# Reshaping a nanobody against an HTH domain protein

The starting design is a 121-residue nanobody that sets all three CDR loops against a helix-turn-helix (HTH) domain protein, across a surface of helices, strands and a loop.

Target sequence: MQAKREYRDRAETEVAVLDALVDRAEEGMTVFELRSGTETDIDDLEAALSTLKEEGLITVENSDDEPMRIYPEPKVVPEPSENGEEPSLLSSLRDRLGL

Starting nanobody: QVQLQESGGGLVQPGSSLRLSCAASGFKFAIRSMAWVRQAPGKGPEWVSSIFEVFDVIWYATSVKGRFSISRDNPSKTLYLQMNSLRPEDSAVYYCARTLPFQYTVELLYRGQGTQVTVSS

Computed backbone of the complex, before any changes:
């Protein structure tokens, strides 16, 4: 699953980080998981995280007992298809938008 | 070209305070995760505290929580560690370091030469 198209016009590293977070939006990701999953060096990853946070596209959950986890803001996450809706209409819209 | 230079260590009595400073150069200081790590003679390195300003998070080792305070000043590219209520077991060489952005790591990307802190009765 990828971030909504309107949030993808940015640096390649930022897109990779957003897409990884969107794909795991409910669990979130640690910095280790992001670095491994996007194959990004730590310098580029920190720069991408800084930009995405500044633009209000990501958030964090932090505690003393567990590693920090990073989440996408809901606005960047595509809405899933609902069970029982007209799939052809939604599927046609998705195809036309490139999702 | 990355340089980290610690200062502010010394010999003090138990219960005293010290403020460590770390002057940084050669990298984009403001967005990097930074840490203090200490090492006593004959022991392995021990993580003390980390700061990751991108998300405004700060972490402390249990052994120093409530006594130590990490901070940074981005214009001067300086990291600080305020150490209060010092104990003999805090005696160590203290290293300023650039680390991965999470708590409790002793795997450092870069570190300085360290500053000695000795707490003796």
């Amino acid at each position: 699953m990828q971030a909504k198209r309107e949030y993808r016009d940015r640096a390649e590293t930022e897109v990779a980080v957003l897409d990884a977070l969107v794909d795991r939006a409910e669990e979130g990701m640690t910095v280790f998981e992001l670095r491994s999953g996007t194959e990004t060096d730590i310098d580029d990853l920190e720069a991408a995280l800084s930009t995405l946070k500044e633009e209000g596209l990501i958030t964090v959950e932090n505690s003393d007992d567990e590693p920090m986890r990073i989440y996408p803001e809901p606005k960047v996450v595509p809405e899933p298809s609902e069970n029982g809706e007209e799939p052809s209409l939604l599927s046609s819209l998705r195809d036309r938008l490139g999702l | 070209q990355v340089q980290l230079q610690e200062s502010g260590g010394g010999l003090v009595q138990p219960g005293s305070s010290l403020r460590l400073s770390c002057a940084a150069s050669g990298f984009k200081f403001a967005i990097r995760s930074m840490a203090w790590v200490r090492q006593a003679p004959g022991k392995g390195p021990e993580w003390v505290s980390s700061i990751f300003e991108v998300f405004d998070v700060i972490w402390y080792a249990t052994s120093v929580k409530g006594r130590f305070s990490i901070s940074r000043d981005n214009p001067s590219k300086t990291l600080y560690l305020q150490m209060n209520s010092l104990r003999p077991e805090d005696s160590a060489v203290y290293y300023c370091a650039r680390t991965l952005p999470f708590q409790y790591t002793v795997e450092l990307l870069y570190r300085g030469q360290g500053t000695q802190v000795t707490v003796s009765s």

Residues are numbered sequentially along each chain, not by an antibody scheme. The binder's Arg32 and Arg98 form salt bridges with Asp43 and Glu46 on a target helix. In CDR2, Phe55 lies between that helix and the target's strands, while CDR3 reaches target Val31 and Ile42.

No experiments stand behind these structures or binding outcomes; all are predictions. Each round makes several substitutions in the parent, the best design so far.

## Round 1

Do F52I, F55L, Y104D and L109S hurt binding? Yes, predicted binding suffers badly.

In the parent, Phe52 rests on target Glu46 and Met68, Phe55 nestles among target Leu49, Ile58, Val60 and Ile70, and Leu109 meets target Ile42. The variant cannot be placed reliably, so lost hydrophobic packing is only a plausible cause.

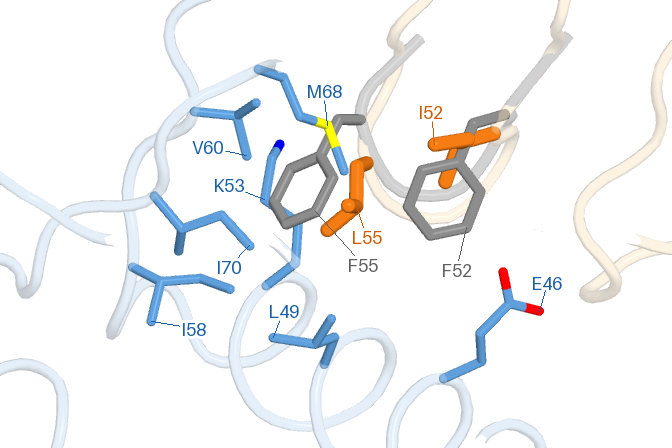
F55L and F52I near target Glu46, Val60 and Met68, with old side chains gray, new ones orange and target residues blue. Here and below, any dashes link polar atoms that lie close in one sampled model; some don't hold up in repeat predictions, and the text doesn't count them.

## Round 2

Do E53Q, L100F and F102D make the binder stick better? Yes, predicted binding improves, and this design becomes the parent.

Leu100 reached only target Ile42, whereas Phe100 also covers target Val31 and Arg35. Binder position 53 stays out of contact, and Asp102 just grazes target Phe32. The broader ring may fill this helical patch better, though it is not tested alone.

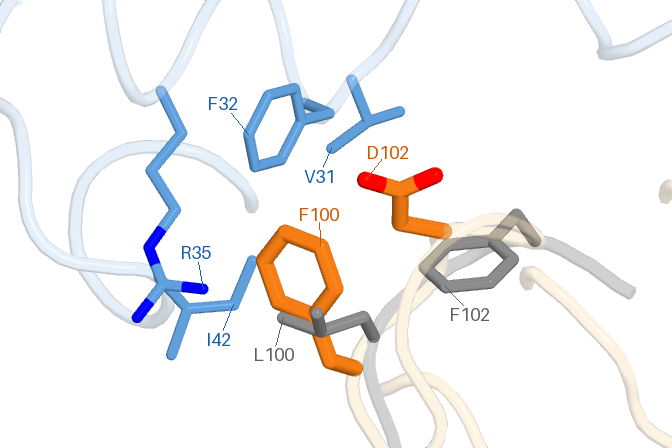
L100F and F102D beside target Val31, Phe32, Arg35 and Ile42.

## Round 3

How does the R32S, F52D and Y104H variant fare against the parent? It is predicted to fare worse.

Ser32 trades arginine's salt bridges with target Asp43 and Glu46 for a hydrogen bond to the latter. Asp52 gives up the ring's contact with target Val31 and Met68, and His104 leaves target Pro67. The cost cannot be assigned to any one change.

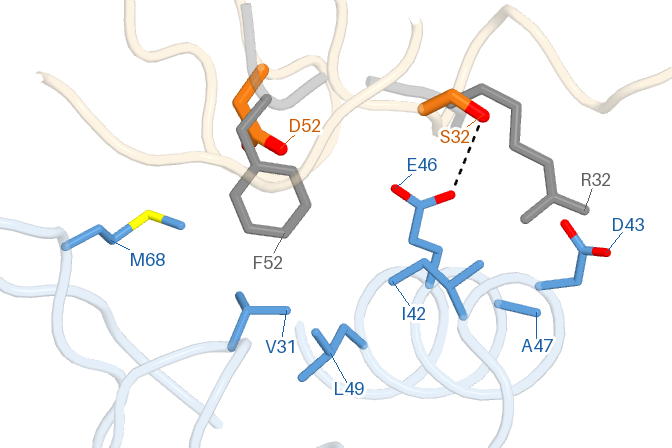
R32S and F52D with target Val31, Asp43, Glu46 and Met68.

## Round 4

What happens to affinity with V54I, P101G, Y104H and T105Y? Predicted affinity rises, and all four substitutions carry forward into the new parent.

Ile54, a carbon larger than valine, keeps target Leu49 and Ser50 and adds Glu46 and Lys53 along the same helix. Tyr105 finds target Phe32, while His104 retains target Pro67. Gly101 sheds most of proline's contact, but neighboring Phe100 now reaches target Leu45. Fuller coverage of the helices may explain the gain.

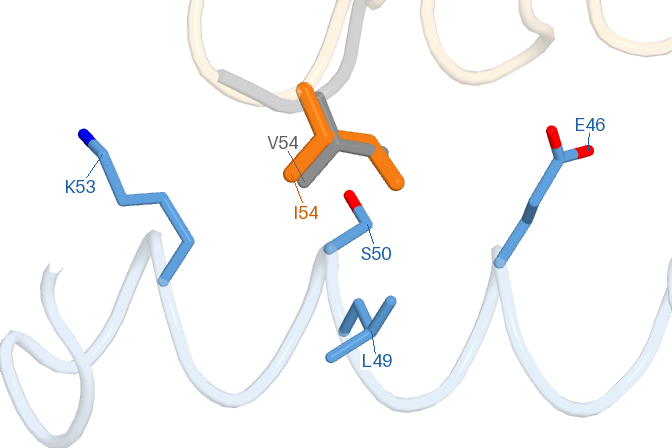
V54I against target Glu46, Leu49, Ser50 and Lys53.

## Round 5

Is binding harmed by D102M, Y105R, E107Q and L109W? Yes, it is predicted to weaken greatly.

Met102 gains contact with target Phe32, but Arg105 only skims that ring. Gln107 loses the salt bridge to target Arg35, and Trp109 misses target Ile42. Together these changes probably loosen CDR3 from the helices.

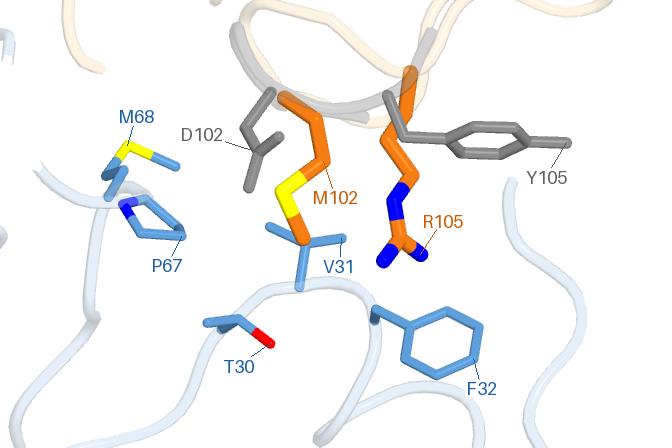
D102M and Y105R near target Phe32, Pro67 and Met68.

## Round 6

Do F52W, D102R and Q103M strengthen binding? No, modelled binding is far worse.

Trp52 touches more than phenylalanine did, adding target Glu46 and Leu49. However, Met103 loses the hydrogen bond to target Asp64's backbone, and Arg102 merely brushes that acidic loop. Binder Ile54 also loses target Glu46, so the larger ring may be crowding its neighbors.

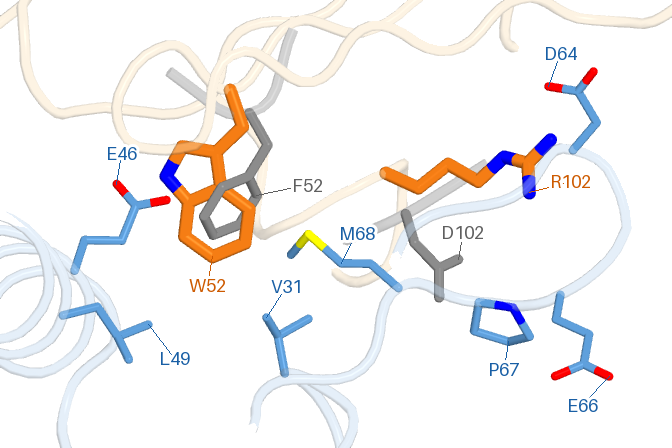
F52W and D102R with target Glu46, Leu49, Asp64 and Glu66.

## Round 7

How does the design with I54Y, E107D and L109I compare with the parent? Its predicted binding is much poorer.

Tyr54 exchanges target Lys53 for Met68. Asp107 keeps its charge but loses target Arg35, perhaps for lack of reach, and Ile109 loses target Ile42. Even conservative substitutions need not preserve contacts.

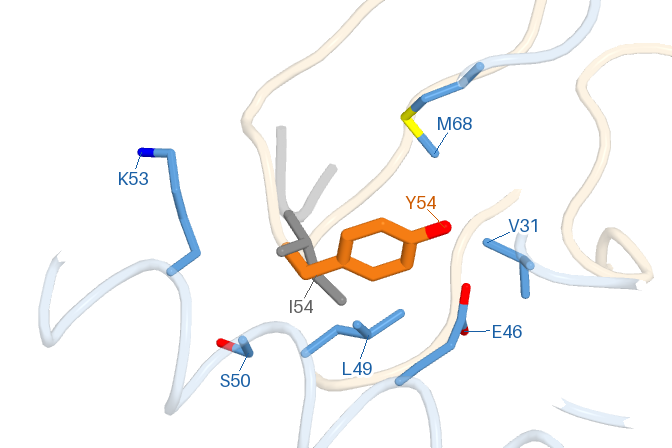
I54Y among target Glu46, Leu49, Ser50, Lys53 and Met68.

## Round 8

Where does affinity go with F52Y, I54V and F55K? Computed affinity falls steeply.

These parent residues form a hydrophobic surface facing target Val31, Leu49, Val60 and Ile70. Burying a charged Lys55 there, beside target Lys53, would probably be costly, but no dependable pose emerges to confirm it.

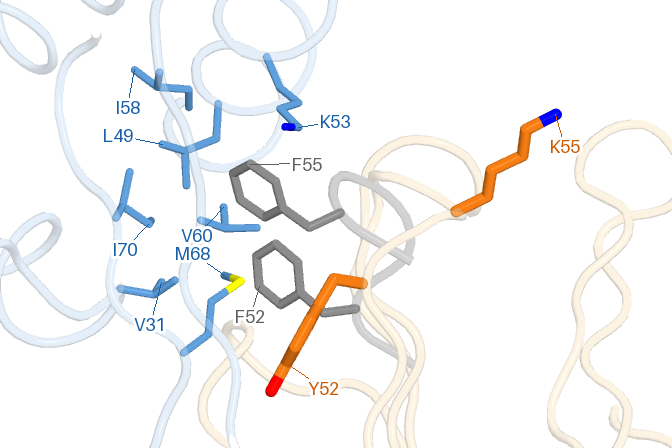
F52Y and F55K near target Val31, Lys53, Val60 and Ile70.

## Round 9

Would I54N, V57K and D102Y damage binding? Yes, severely, according to the prediction.

The parent's Ile54 lies along the target helix, Val57 meets target Asn62 and Met68, and Asp102 makes only glancing contact. Polar replacements may spoil CDR2's fit, although the variant's placement is too uncertain to tell.

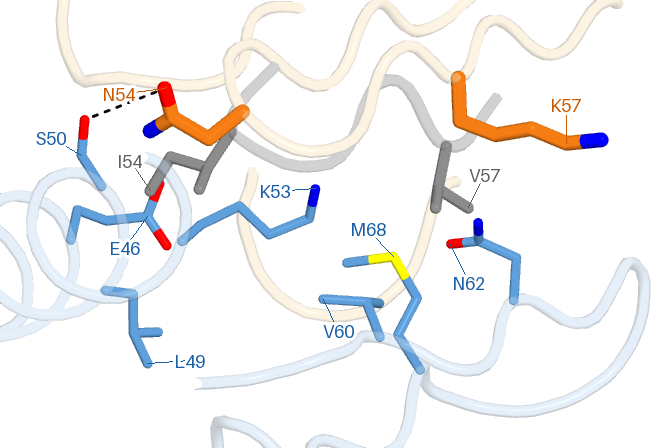
I54N and V57K with target Leu49, Ser50, Asn62 and Met68.

## Round 10

Does the binder hold tighter with Q103K, H104V, Y105M and L109I? No, its predicted hold is far weaker.

Val104, Met105 and Ile109 lose target Pro67, Phe32 and Ile42, respectively. Lys103 scarcely reaches target Asp64, despite their opposite charges, where glutamine bonded to the backbone. The accumulated CDR3 losses are a likely explanation.

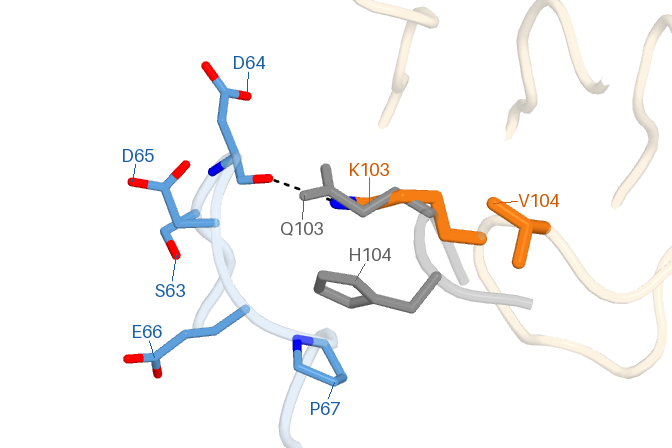
Q103K and H104V beside the target loop from Ser63 to Pro67.

## Round 11

How does the I31A, F55N and V57I variant perform? It is predicted to bind far worse than the parent.

Asn55 keeps only target Lys53, abandoning target Ile58, Val60, Met68 and Ile70. A small amide seems poorly suited to that greasy patch. Ile57 shifts from target Met68 to Val60, and Ala31 loses isoleucine's close fit against target Ala47 and Ser50.

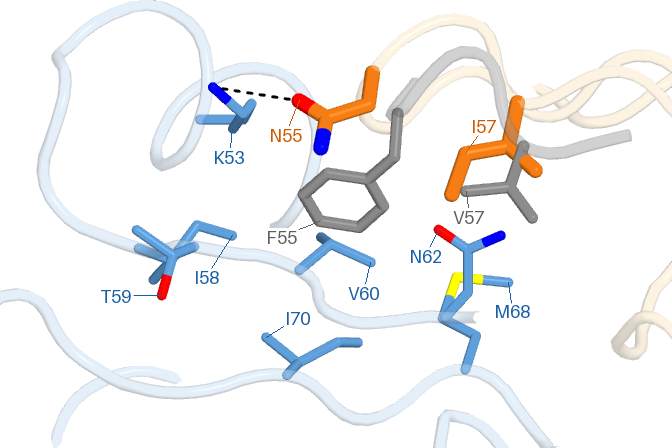
F55N and V57I against target Lys53, Ile58, Val60, Asn62 and Ile70.

## Round 12

What do S33R, F55P, H104Y and L109D do to affinity? Predicted affinity drops sharply.

The parent's small Ser33 hydrogen-bonds to target Glu46, and His104 touches target Pro67. The variant also removes the Phe55 ring and puts a charge where Leu109 met target Ile42. Without a trustworthy pose, contacts cannot settle the cause.

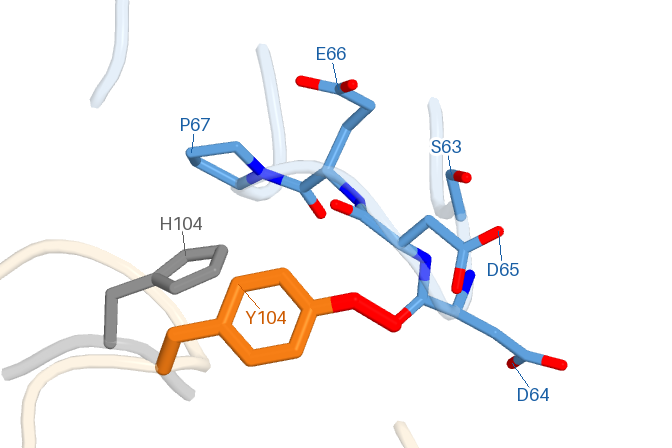
H104Y near target Asp64, Asp65, Glu66 and Pro67.

## Round 13

Do R32S, R98Y, F100Y and Y105N set binding back? Yes, the predicted loss is large.

Both arginines facing target Asp43 and Glu46 are gone. Tyr98 hydrogen-bonds to these acids but cannot balance their charge, which may matter. Tyr100 gains a hydrogen bond to target Arg35 while losing target Leu45, and Asn105 still meets target Phe32.

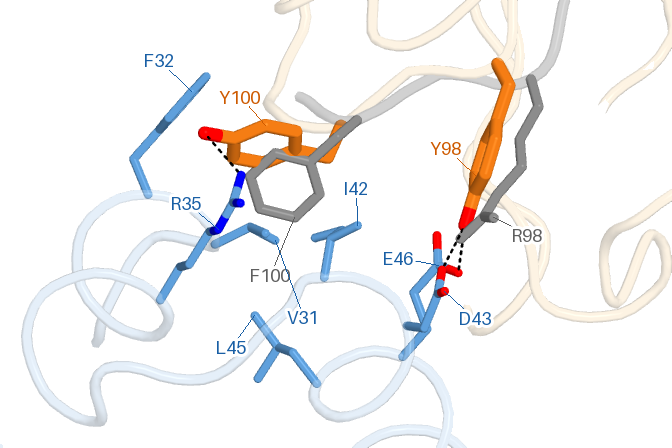
F100Y and R98Y with target Arg35, Asp43, Leu45 and Glu46.

## Round 14

Can F55I, H104R and L109V improve binding? No, computed binding becomes much worse.

Ile55 keeps target Val60 and Met68 but misses target Lys53, Ile58 and Ile70, suggesting that reach matters as well as hydrophobicity. Val109 loses target Ile42, and Arg104 trades target Pro67 for a hydrogen bond to the same loop's backbone.

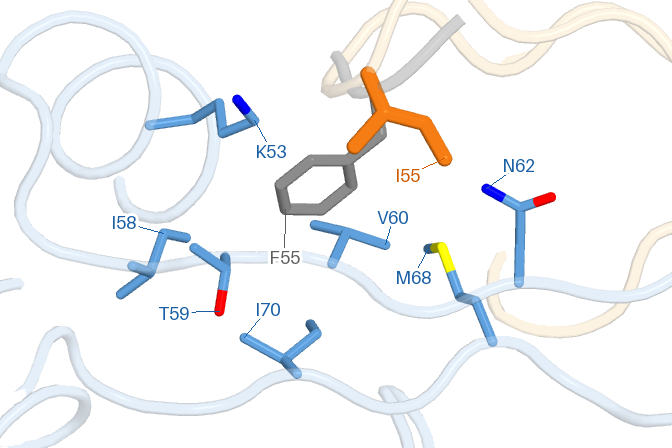
F55I among target Lys53, Ile58, Val60, Met68 and Ile70.

## Round 15

How does the V57Q, Q103G and E107I variant measure up? Predicted binding is about equal, and the parent stays.

Gly103 loses the hydrogen bond to target Asp64, and Ile107 loses the salt bridge to target Arg35. In return, Ile107 meets target Phe32, while Gln57 hydrogen-bonds to target Asn62 and retains target Met68. The lost polar links appear dispensable or compensated.

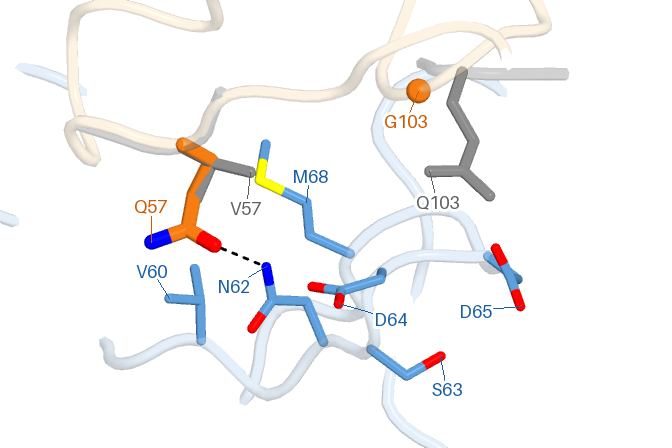
V57Q and Q103G near target Asn62, Asp64 and Met68.

## Round 16

How does affinity respond to A30S, R32S and F52D? Predicted affinity holds roughly steady, and the parent is kept.

Ser30 remains off the interface, Ser32 loses arginine's bonds to target Asp43 and Glu46, and Asp52 leaves target Val31 and only grazes target Met68. The contacts do not explain this tolerance. R32S and F52D accompanied a decline in round 3, but with a different parent and third substitution.

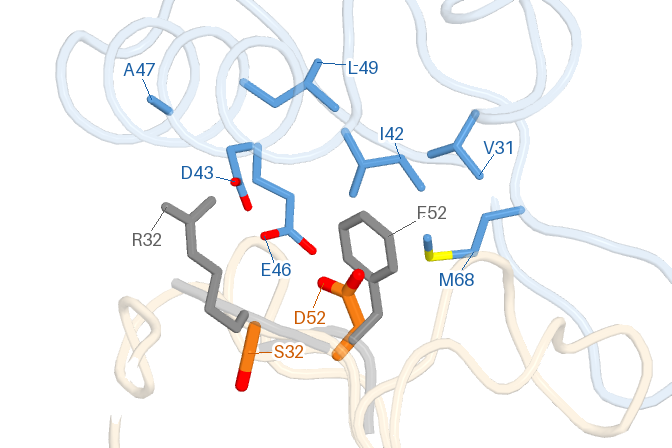
R32S and F52D beside target Val31, Asp43, Glu46 and Met68.

## Round 17

Does binding suffer with V57L, G101M, Y105F and E107D? Yes, it is modelled as far weaker.

Met101 pushes in among target Val31, Ile42 and Glu46, where glycine took little room. Meanwhile Leu57, Phe105 and Asp107 lose target Met68, Phe32 and Arg35, respectively. The added bulk may disturb the surrounding fit.

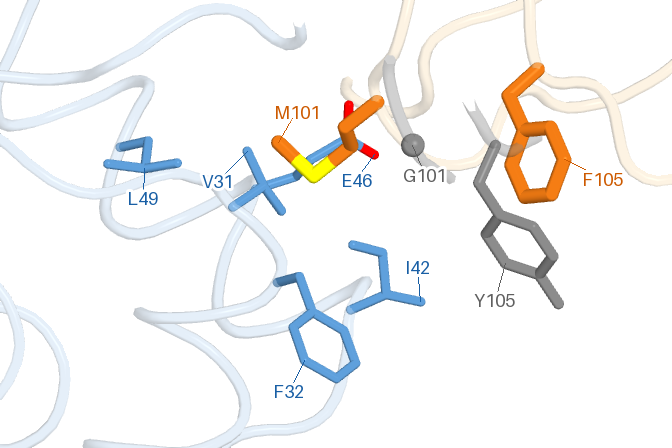
G101M and Y105F with target Val31, Phe32, Ile42 and Glu46.

## Round 18

Do R32I, F100Y and Q103L give a firmer grip? No, predicted binding is much worse.

Tyr100 retains only Ile42 of the target patch that phenylalanine covered, perhaps because its hydroxyl is awkward to bury. Ile32 cannot form arginine's salt bridge with target Glu46, and Leu103 swaps a hydrogen bond for contact with target Asp65.

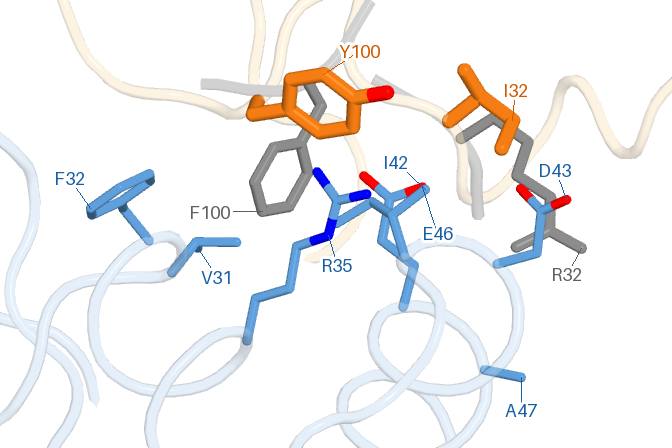
F100Y and R32I near target Val31, Arg35, Ile42, Asp43 and Glu46.

## Round 19

How does the binder fare with F100D, G101Y and Y105W? It is predicted to fare far worse than the parent.

Asp100 gains a salt bridge to target Arg35 but gives up target Val31, Phe32 and Leu45. Trp105 also loses target Phe32. Tyr101 hydrogen-bonds to target Glu46 while binder Arg98 loses its bridge to that acid, suggesting competition for the same space.

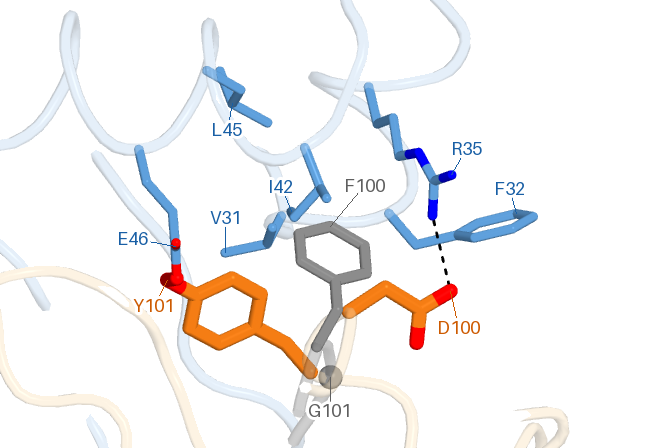
F100D and G101Y among target Val31, Arg35, Ile42, Leu45 and Glu46.

## What this target wants

The best design comes from round 4 and carries E53Q, V54I, L100F, P101G, F102D, Y104H and T105Y. It is predicted to bind far better than the start, with a confidently modelled interface.

Final nanobody: QVQLQESGGGLVQPGSSLRLSCAASGFKFAIRSMAWVRQAPGKGPEWVSSIFQIFDVIWYATSVKGRFSISRDNPSKTLYLQMNSLRPEDSAVYYCARTFGDQHYVELLYRGQGTQVTVSS

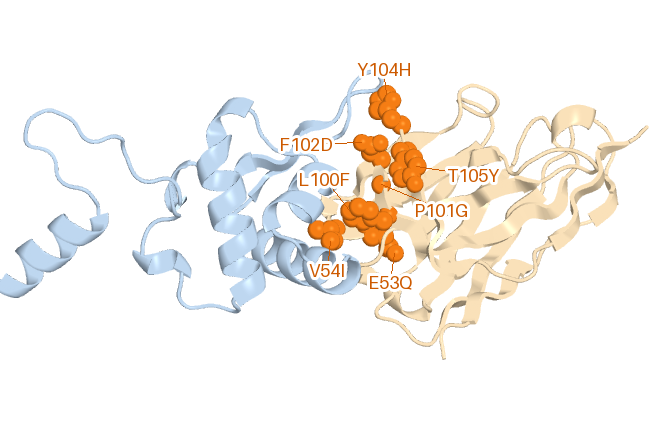
The final complex, with the target pale blue, the binder pale orange and side chains that differ from the start as orange spheres.

Because substitutions always came in groups, lessons about single positions are inferences. The predictions favor close hydrophobic fits at two sites. In CDR2, Ile54 follows the target helix and Phe55 spans the adjacent strands. In CDR3, Phe100 covers the patch around target Val31 and Ile42, supported by a small Gly101, Tyr105 against target Phe32 and Leu109 against target Ile42.

Between these sites, the favored design answers the target's acidic Asp43 and Glu46 with positively charged Arg98 and hydrogen-bonding Ser33. Binder positions 32, 52, 57, 103 and 107 look more flexible, each having changed in a roughly neutral variant.

The predictions argue against bulk at binder position 101 and against replacing Ile54, Phe55, Phe100 or Leu109, even with close relatives. They favor keeping that hydrophobic packing over trading it for a new hydrogen bond or salt bridge.